# A nanobody against a winged helix DNA-binding protein

The site on this winged helix DNA-binding protein from Ktedonobacterales is mostly helical, with acidic and basic side chains scattered among nonpolar ones. A binder has to cover the greasy patches without leaving the neighbouring charges buried and unpaired. Every structure and effect described here comes from a predictive model, and no binding has been measured.

Target sequence, possibly a single domain: MQLAEQIRYLMLAVQREGNRYFNDALRPLDLTAAQAEVLRVLQEYQPISLGELGNLLVCEHGSPSRLVNGLVTMGLVERVTSKRDGRYVTLTLTELGKERAEVVVQIEAKMDEQIMELIEHASIEPLLEVFWRYIEDRPSGLALARRTKWHVPHRDAAHKEASHAD

Starting nanobody: QVQLQESGGGLVQPGGSLRLSCAASGRTISRDDVSWFRQAPGKEREFVAVAIGRSGSAFYADSVQGRFTVSRDDAKNTVYLQMNSLKPEDTAVYYCAIYVKLGPGRYSLYWGQGTQVTVSA

Predicted complex (target, then binder):
């Protein structure tokens, strides 16, 4: 019980301080952390629909339509009507949106350097496995697992075995 | 109303250097984000570098990191792109652009006309 309470508060504190740092770094760009995530997901996965975007986002818990509307107004994202079916709309980055996404990559890289310094080559794989077991069936875990850059040790091994057992 | 004039392009051998200038008129650009883009023949325009006006930070495309440097001269209302260790793949028309905040959540991007850079033996 006392250990579980410590873990819960440490996770909260880490998330809050990380968000504070990231939002401070984004302030000169007039971007929020949620907006930055949208740009990064579109950078990798565009063209995609609003629904597909929502399935990939970690930072946004509700419908991403308000978030996307803001980015369209800023000139960073555009809606493109499908040539084959005028009812289907996909999202892409504008030229400026691509520029902003590249800036976000570099801000993220600075944060990642700080995280790696804290680790100091400690073995953290058991902690990562616990984190994945906690979120793997939750919306945020499912969103992360859909991203092709993510190596999910537990789920990747299970997925790989299931694929071969077909 | 804002006008951007690029200059400093030309022909240079591989390994050489050039400094591009982006001079602005009609608007003071010291607080604006000023970006450099390039477009090679038959390719889409791509991001090269940006100087962020409000923070003074600069960011670079991976392909030019460590070779290119942006700087500002606010007295001349001008932004520079110093290009070192040039390679044939840097051959392109280089454009500067500014990202102007017109109001809450409203922005516009203004482009210069471009300057040719050719890197060839």
């Amino acid at each position: 019980m006392q250990l579980a309470e410590q873990i819960r508060y440490l996770m909260l504190a880490v998330q809050r301080e990380g968000n504070r740092y990231f939002n401070d770094a984004l302030r000169p760009l007039d971007l929020t952390a949620a907006q930055a995530e949208v740009l990064r997901v579109l950078q990798e996965y565009q063209p995609i629909s609003l629904g597909e975007l929502g399935n990939l986002l970690v930072c946004e818990h509700g419908s991403p339509s308000r978030l996307v509307n803001g980015l369209v107004t800023m000139g960073l994202v555009e809606r493109v009507t499908s040539k084959r079916d005028g009812r289907y709309v996909t999202l892409t980055l504008t030229e400026l949106g691509k520029e902003r996404a590249e800036v976000v990559v570099q801000i993220e890289a600075k944060m990642d350097e700080q995280i790696m310094e804290l680790i100091e080559h400690a073995s953290i794989e058991p902690l990562l496995e616990v984190f994945w077991r906690y979120i793997e069936d939750r919306p945020s875990g499912l969103a992360l697992a859909r991203r092709t850059k993510w190596h999910v040790p537990h789920r990747d091994a299970a997925h790989k075995e299931a694929s071969h057992a077909d | 109303q804002v006008q951007l004039q690029e200059s400093g392009g030309g022909l240079v051998q591989p390994g050489g250097s050039l400094r591009l200038s982006c001079a602005a008129s009609g608007r003071t650009i010291s607080r604006d984000d000023v970006s450099w883009f390039r477009q090679a023949p038959g390719k889409e325009r791509e991001f090269v570098a940006v100087a962020i006006g409000r923070s003074g930070s600069a960011f670079y495309a991976d392909s030019v990191q460590g070779r290119f440097t942006v700087s500002r001269d606010d007295a001349k209302n001008t932004v520079y792109l110093q290009m070192n260790s040039l390679k044939p793949e840097d051959t392109a028309v280089y454009y500067c652009a500014i990202y102007v905040k017109l109001g809450p959540g409203r922005y516009s991007l203004y482009w210069g006309q471009g300057t040719q850079v050719t890197v060839s033996a």

Numbering is sequential along each chain and follows no antibody scheme. Mutations always refer to the binder.

At the start, the binder's CDR1 pairs D33 with target R100 and S35 with target E99. Binder R54 and K101 both form salt bridges with target D30, while binder F59 lies on target V103, Q106 and I107. The starting design is the first running best.

## Variant 1: R54K and F59L

R54K with F59L is predicted to be neutral. In CDR2, lysine keeps the salt bridge to target D30 and the packing on P28, but loses arginine's hydrogen bond to the P28 backbone. Leucine still covers target Q106 and I107 and lets go of V103, which binder V50 picks up. The starting design remains the running best.

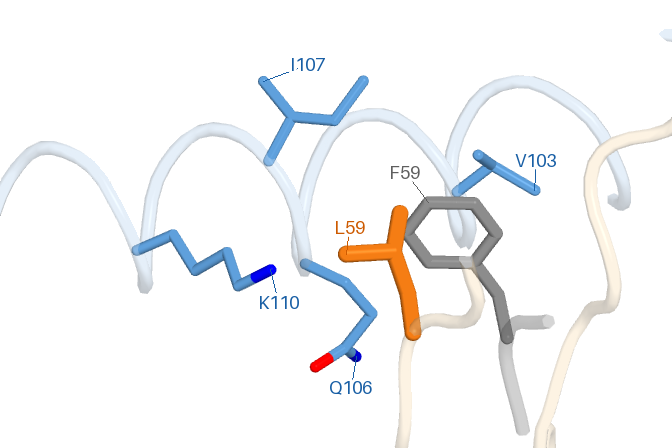
F59L beside target V103, Q106, I107 and K110, with the old side chain in gray, the new one in orange and target residues in blue. The close-ups each come from a single predicted structure, whose polar contacts are dashed; the description keeps to bonds found in a majority of the models.

## Variant 2: F59Y and S108R

With F59Y and S108R, the design ranks higher. Tyrosine keeps the ring against target V103 and Q106, though no longer on I107. Position 108, in CDR3, has no lasting target contact as either serine or arginine. A hydroxyl may suit the partly polar surroundings of position 59, but the contacts do not explain the gain. Both mutations enter the running best.

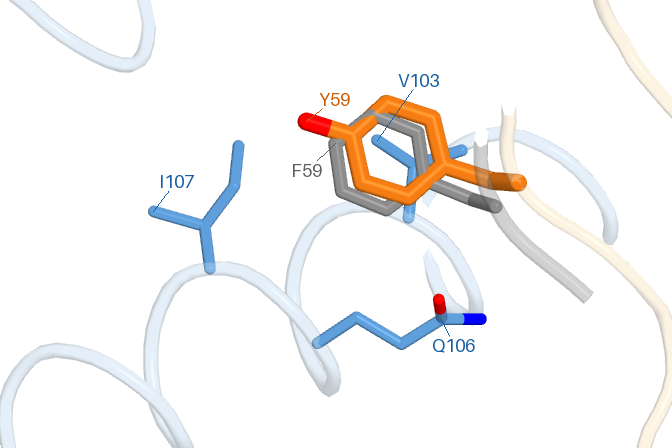
F59Y with target V103, Q106 and I107.

## Variant 3: R54M and G105R

The pairing of R54M and G105R leaves the ranking about level. Methionine gives up the salt bridge to target D30 and only grazes P28. In CDR3, where glycine hardly reached target T73, arginine rests on it and hydrogen-bonds to the backbone of target G70. The pose shifts, and a gain in one loop may offset a loss in the other. Neither mutation is kept.

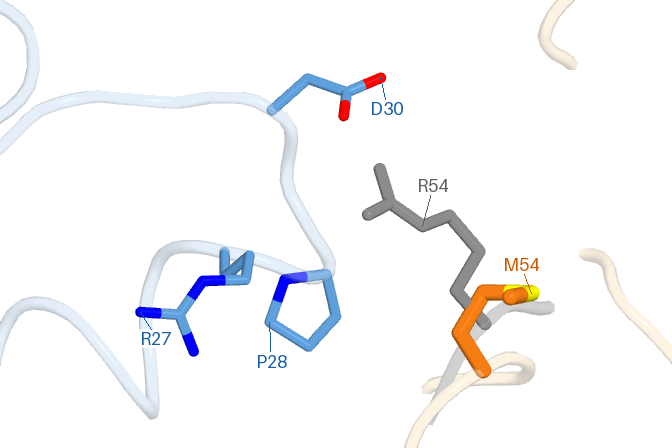
R54M with target R27, P28 and D30.

## Variant 4: R106I and L109F

The model treats R106I and L109F, both in CDR3, as neutral. Binder position 106 has no consistent target contact before or after, and phenylalanine lies on target L96 as leucine did. That nonpolar contact appears to accept either large hydrophobic side chain. The running best is unchanged.

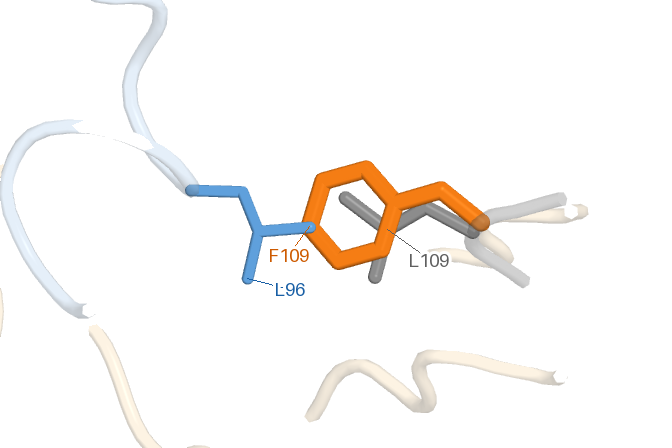
L109F with target L96.

## Variant 5: Y59F and Y107F

Y59F with Y107F is much less likely to bind, by the model. Each mutation removes a hydroxyl. Binder F59 adds target I107 to its packing, and binder F107 stays on target M74 while also lying against D30. A nonpolar ring beside that carboxylate could be costly, but the contacts give no clear reason for so large a fall. Both tyrosines stay.

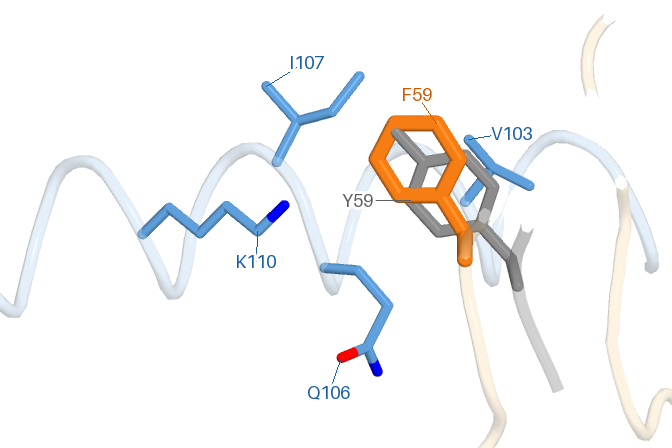
Y59F with target V103, Q106, I107 and K110.

## Variant 6: D33N and R54H

D33N and R54H together are predicted to be strongly deleterious, and the model cannot place the binder with confidence. In the running best, binder D33 pairs with target R100 and binder R54 with target D30. Asparagine is uncharged, and histidine is shorter than arginine and mostly neutral, so the likely cost is both salt bridges at once. The variant is dropped.

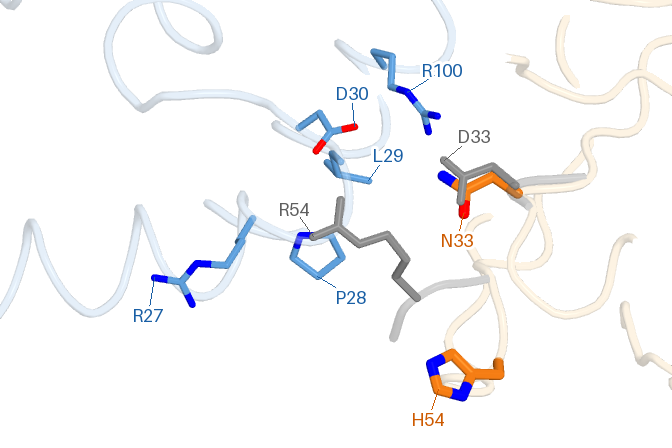
R54H and D33N, laid onto the earlier design's pose, near target P28, D30 and R100.

## Variant 7: R54Q and S55I

The variant carrying R54Q and S55I ranks far lower. Both CDR2 positions still sit against target P28, but glutamine cannot keep the salt bridge to D30. Binder S35 also loses its hydrogen bond to target E99. The lost charge may matter, although variant 3 tolerates that loss, and isoleucine's branched bulk could also contribute. Neither is carried forward.

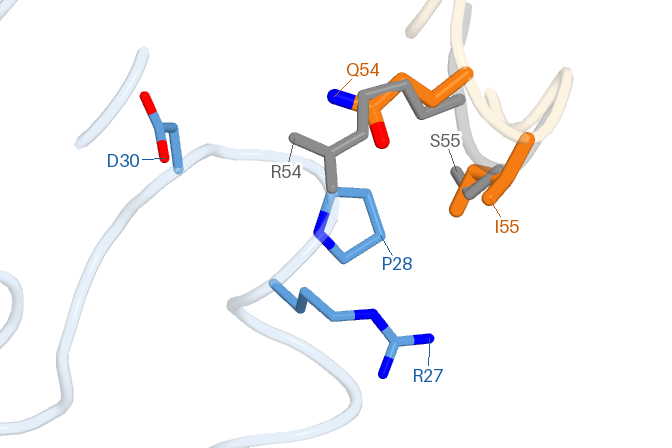
R54Q and S55I with target R27, P28 and D30.

## Variant 8: V50F and Y99F

For V50F with Y99F, the predicted effect is severely deleterious. In CDR2, valine lay on target E99, whereas the larger ring reaches L29, R100 and V103. In CDR3, binder F99 packs on target L96 and R100 but lacks the hydrogen bond that tyrosine made to the M74 backbone. Framework contacts with target E95 and K98 also disappear. The added packing apparently does not repay the disturbance, and the running best stands.

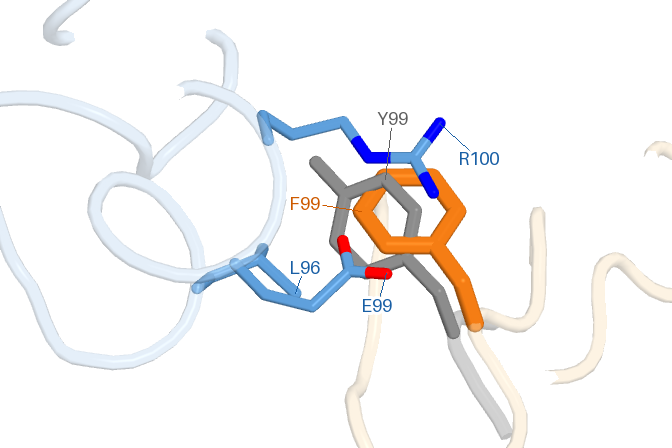
Y99F with target L96, E99 and R100, the old binder laid onto the new pose.

## Variant 9: G105R and R108H

G105R with R108H is more likely to bind, by the model. Arginine turns glycine's faint contact with target T73 into packing, and histidine just brushes target L96, where R108 had no stable contact.

Elsewhere, binder F47 gains target Q106, V50 gains target V103 and L109 gains target E99. The same framework contacts are lost as in variant 8, so that loss alone does not decide an outcome. Arginine's long reach plausibly helps, though its share cannot be separated from histidine's. This becomes the running best.

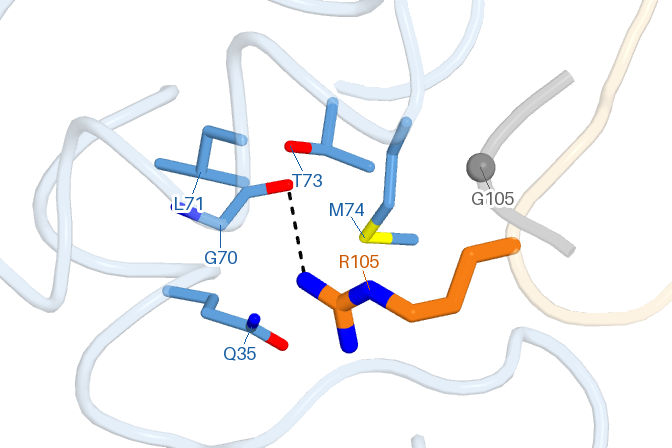
G105R near target G70, T73 and M74, the old binder laid onto the new pose.

## Variant 10: Y59F and P104D

Introducing Y59F and P104D puts the design far lower in the ranking. Phenylalanine adds target V103 to tyrosine's contacts with Q106 and I107. In CDR3, aspartate makes only a glancing contact with target T73, where proline had no steady one. Binder F47 and V50 slide back onto target E99. Losing proline may loosen the loop, but the missing hydroxyl is also a candidate. Both are discarded.

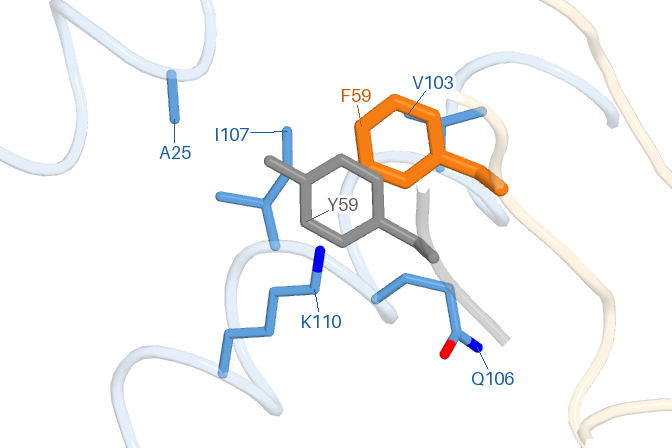
Y59F with target V103, Q106, I107 and K110.

## Variant 11: Y59F and K101R

Y59F combined with K101R is predicted to be highly deleterious. The ring at 59 trades target Q106 for V103 while staying on I107. In CDR3, arginine retains lysine's salt bridge to target D30, and binder L109 comes off target L96. With the charge pair intact, the cost may lie in the lost hydroxyl or in arginine's broader shape. The running best holds.

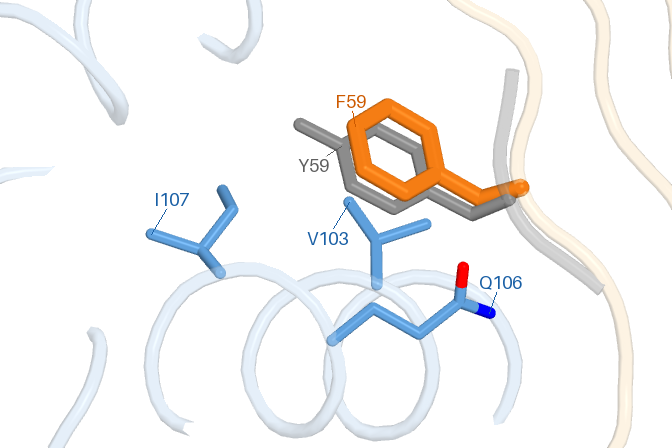
Y59F with target V103, Q106 and I107, the old binder laid onto the new pose.

## Variant 12: R105G and H108Y

R105G with H108Y ranks lower. Glycine all but loses the contact with target T73, while tyrosine skims target L96 much as histidine did. The clearest difference is at 105, which suggests that a side chain there is useful, although the tyrosine may share the cost. Binder R105 and H108 remain.

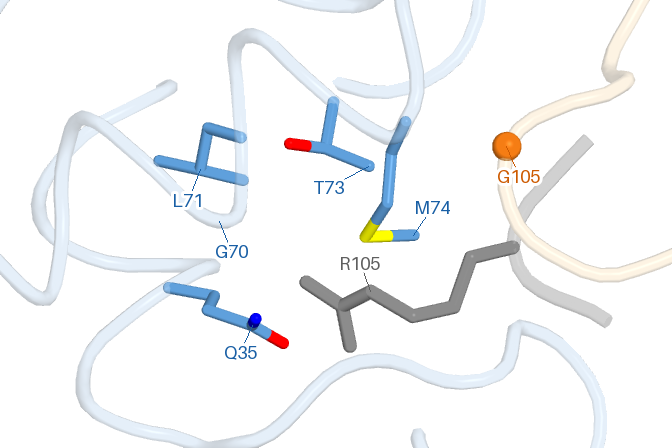
R105G near target G70, T73 and M74.

## Variant 13: K101R and L109T

By the model, K101R and L109T make binding less likely. The salt bridge to target D30 survives. Leucine spanned target E95, L96 and E99, whereas the small, polar threonine scarcely reaches L96. The pose shifts, restoring framework contacts with target E95 and K98, but these apparently do not make up for the losses. Neither mutation is kept.

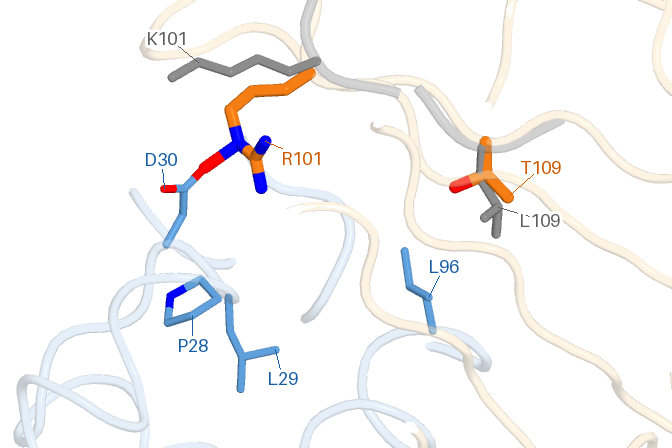
L109T and K101R with target P28, L29, D30 and L96, the old binder laid onto the new pose.

## Variant 14: S57L and H108R

The predicted effect of S57L and H108R is deleterious. Position 57, in CDR2, has no sustained target contact as either residue, and arginine at 108 loses histidine's light touch on target L96. These small differences explain little, and an exposed leucine or altered loop preferences could be responsible. The running best is retained.

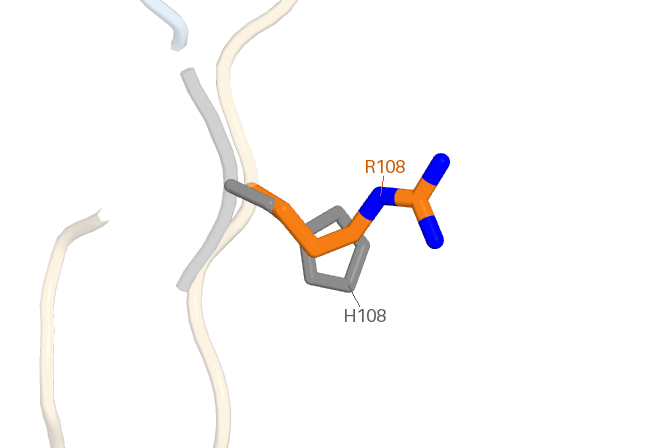
H108R, the old binder laid onto the new pose, with no target residue close enough to be drawn.

## Variant 15: K101R and L109V

A design with K101R and L109V ranks lower. Arginine again pairs with target D30. Valine is nonpolar, yet like threonine it leaves target E95 and E99 and hardly meets L96. This suggests that position 109 needs reach as well as hydrophobicity, though both shortened versions also carry K101R. Lysine and leucine stay.

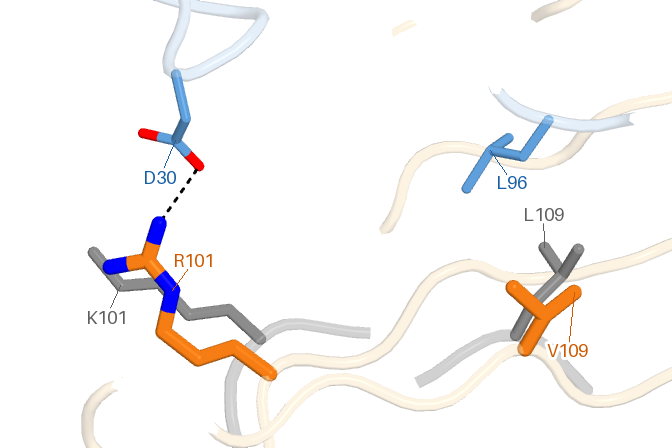
L109V and K101R with target D30 and L96, the old binder laid onto the new pose.

## Variant 16: Y59F and R105G

With Y59F and R105G, the model finds binding far less likely. Phenylalanine covers target V103, Q106 and I107, while glycine nearly loses T73. The fall exceeds that of variant 12, which also carries R105G. This points toward position 59, although the two variants differ at 108 as well. The mutations are set aside.

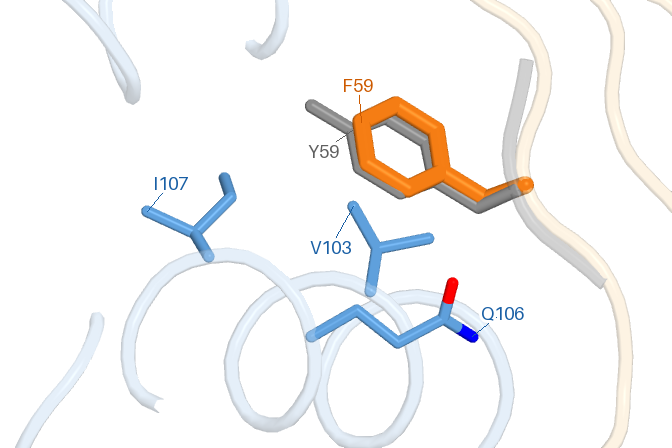
Y59F with target V103, Q106 and I107, the old binder laid onto the new pose.

## Variant 17: R54L and R105T

R54L and R105T send the design far down the ranking. Leucine stays on target P28 but loses both the hydrogen bond to its backbone and the salt bridge to D30. Threonine only skims target T73 and M74. The pose shifts and binder I52 leaves target L29, consistent with two loops losing their hold together. Both arginines are retained.

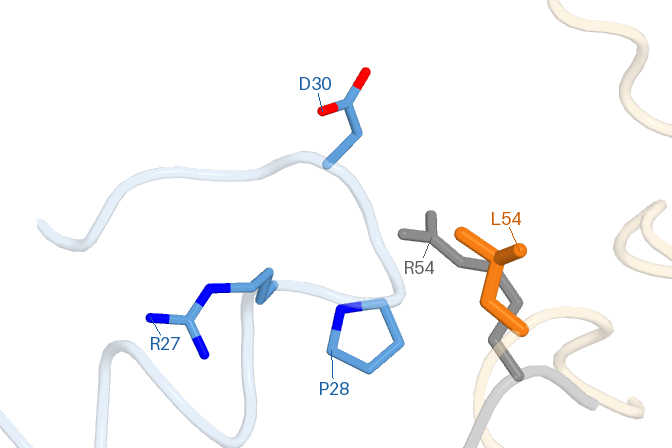
R54L with target R27, P28 and D30.

## Variant 18: D33Y and S35V

D33Y with S35V, both in CDR1, is predicted to be strongly deleterious, with no reliable placement on the target. Tyrosine lacks the charge that pairs with target R100, and valine lacks the hydroxyl that bonds to target E99. Probably neither target charge finds a suitable partner. The running best is unchanged.

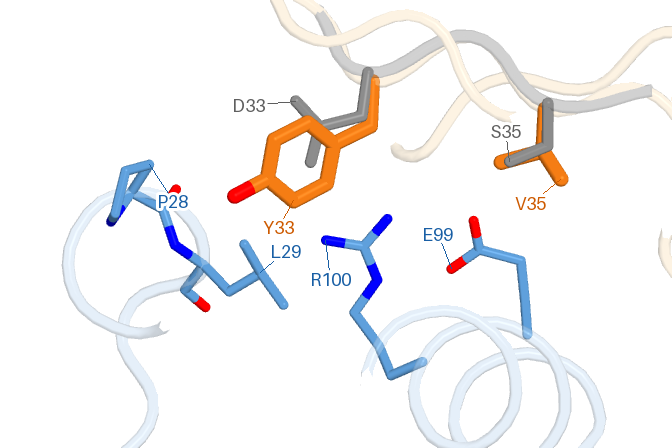
D33Y and S35V, laid onto the earlier design's pose, near target P28, L29, E99 and R100.

## The final design

Variant 9 is the best overall, differing from the start by F59Y, G105R and S108H. It ranks higher than the starting design, and its predicted interface is moderately confident.

Final sequence: QVQLQESGGGLVQPGGSLRLSCAASGRTISRDDVSWFRQAPGKEREFVAVAIGRSGSAYYADSVQGRFTVSRDDAKNTVYLQMNSLKPEDTAVYYCAIYVKLGPRRYHLYWGQGTQVTVSA

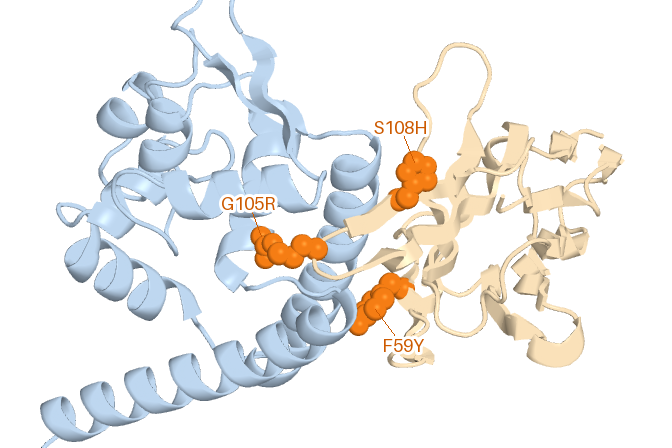
The final complex, with the target in pale blue, the binder in pale orange and side chains that differ from the start as orange spheres.

## What this target wants from a binder

Mutations come in pairs throughout, so preferences at single positions are inferences.

The predictions favor matched charges: an acid at binder 33 for target R100, a small hydrogen-bond donor at 35 for target E99, and R54 and K101 around target D30. Lysine is tolerated at 54, while uncharged residues there fare badly except when methionine arrives with G105R.

They also favor tyrosine at binder 59, against target Q106 and I107, although no hydrogen bond accounts for its advantage. Binder 105 appears to want a long side chain reaching target T73, and 109 a large hydrophobic one on target L96. The best design keeps binder Y99 on target L76, L96 and R100, and binder Y107 between target D30 and M74.

The predictions argue against replacing D33, shortening 105 or 109, and enlarging V50 while removing the Y99 hydroxyl. Conservative swaps also deserve caution: every variant with Y59F ranks far lower, and every variant with K101R ranks lower or far lower despite keeping its salt bridge.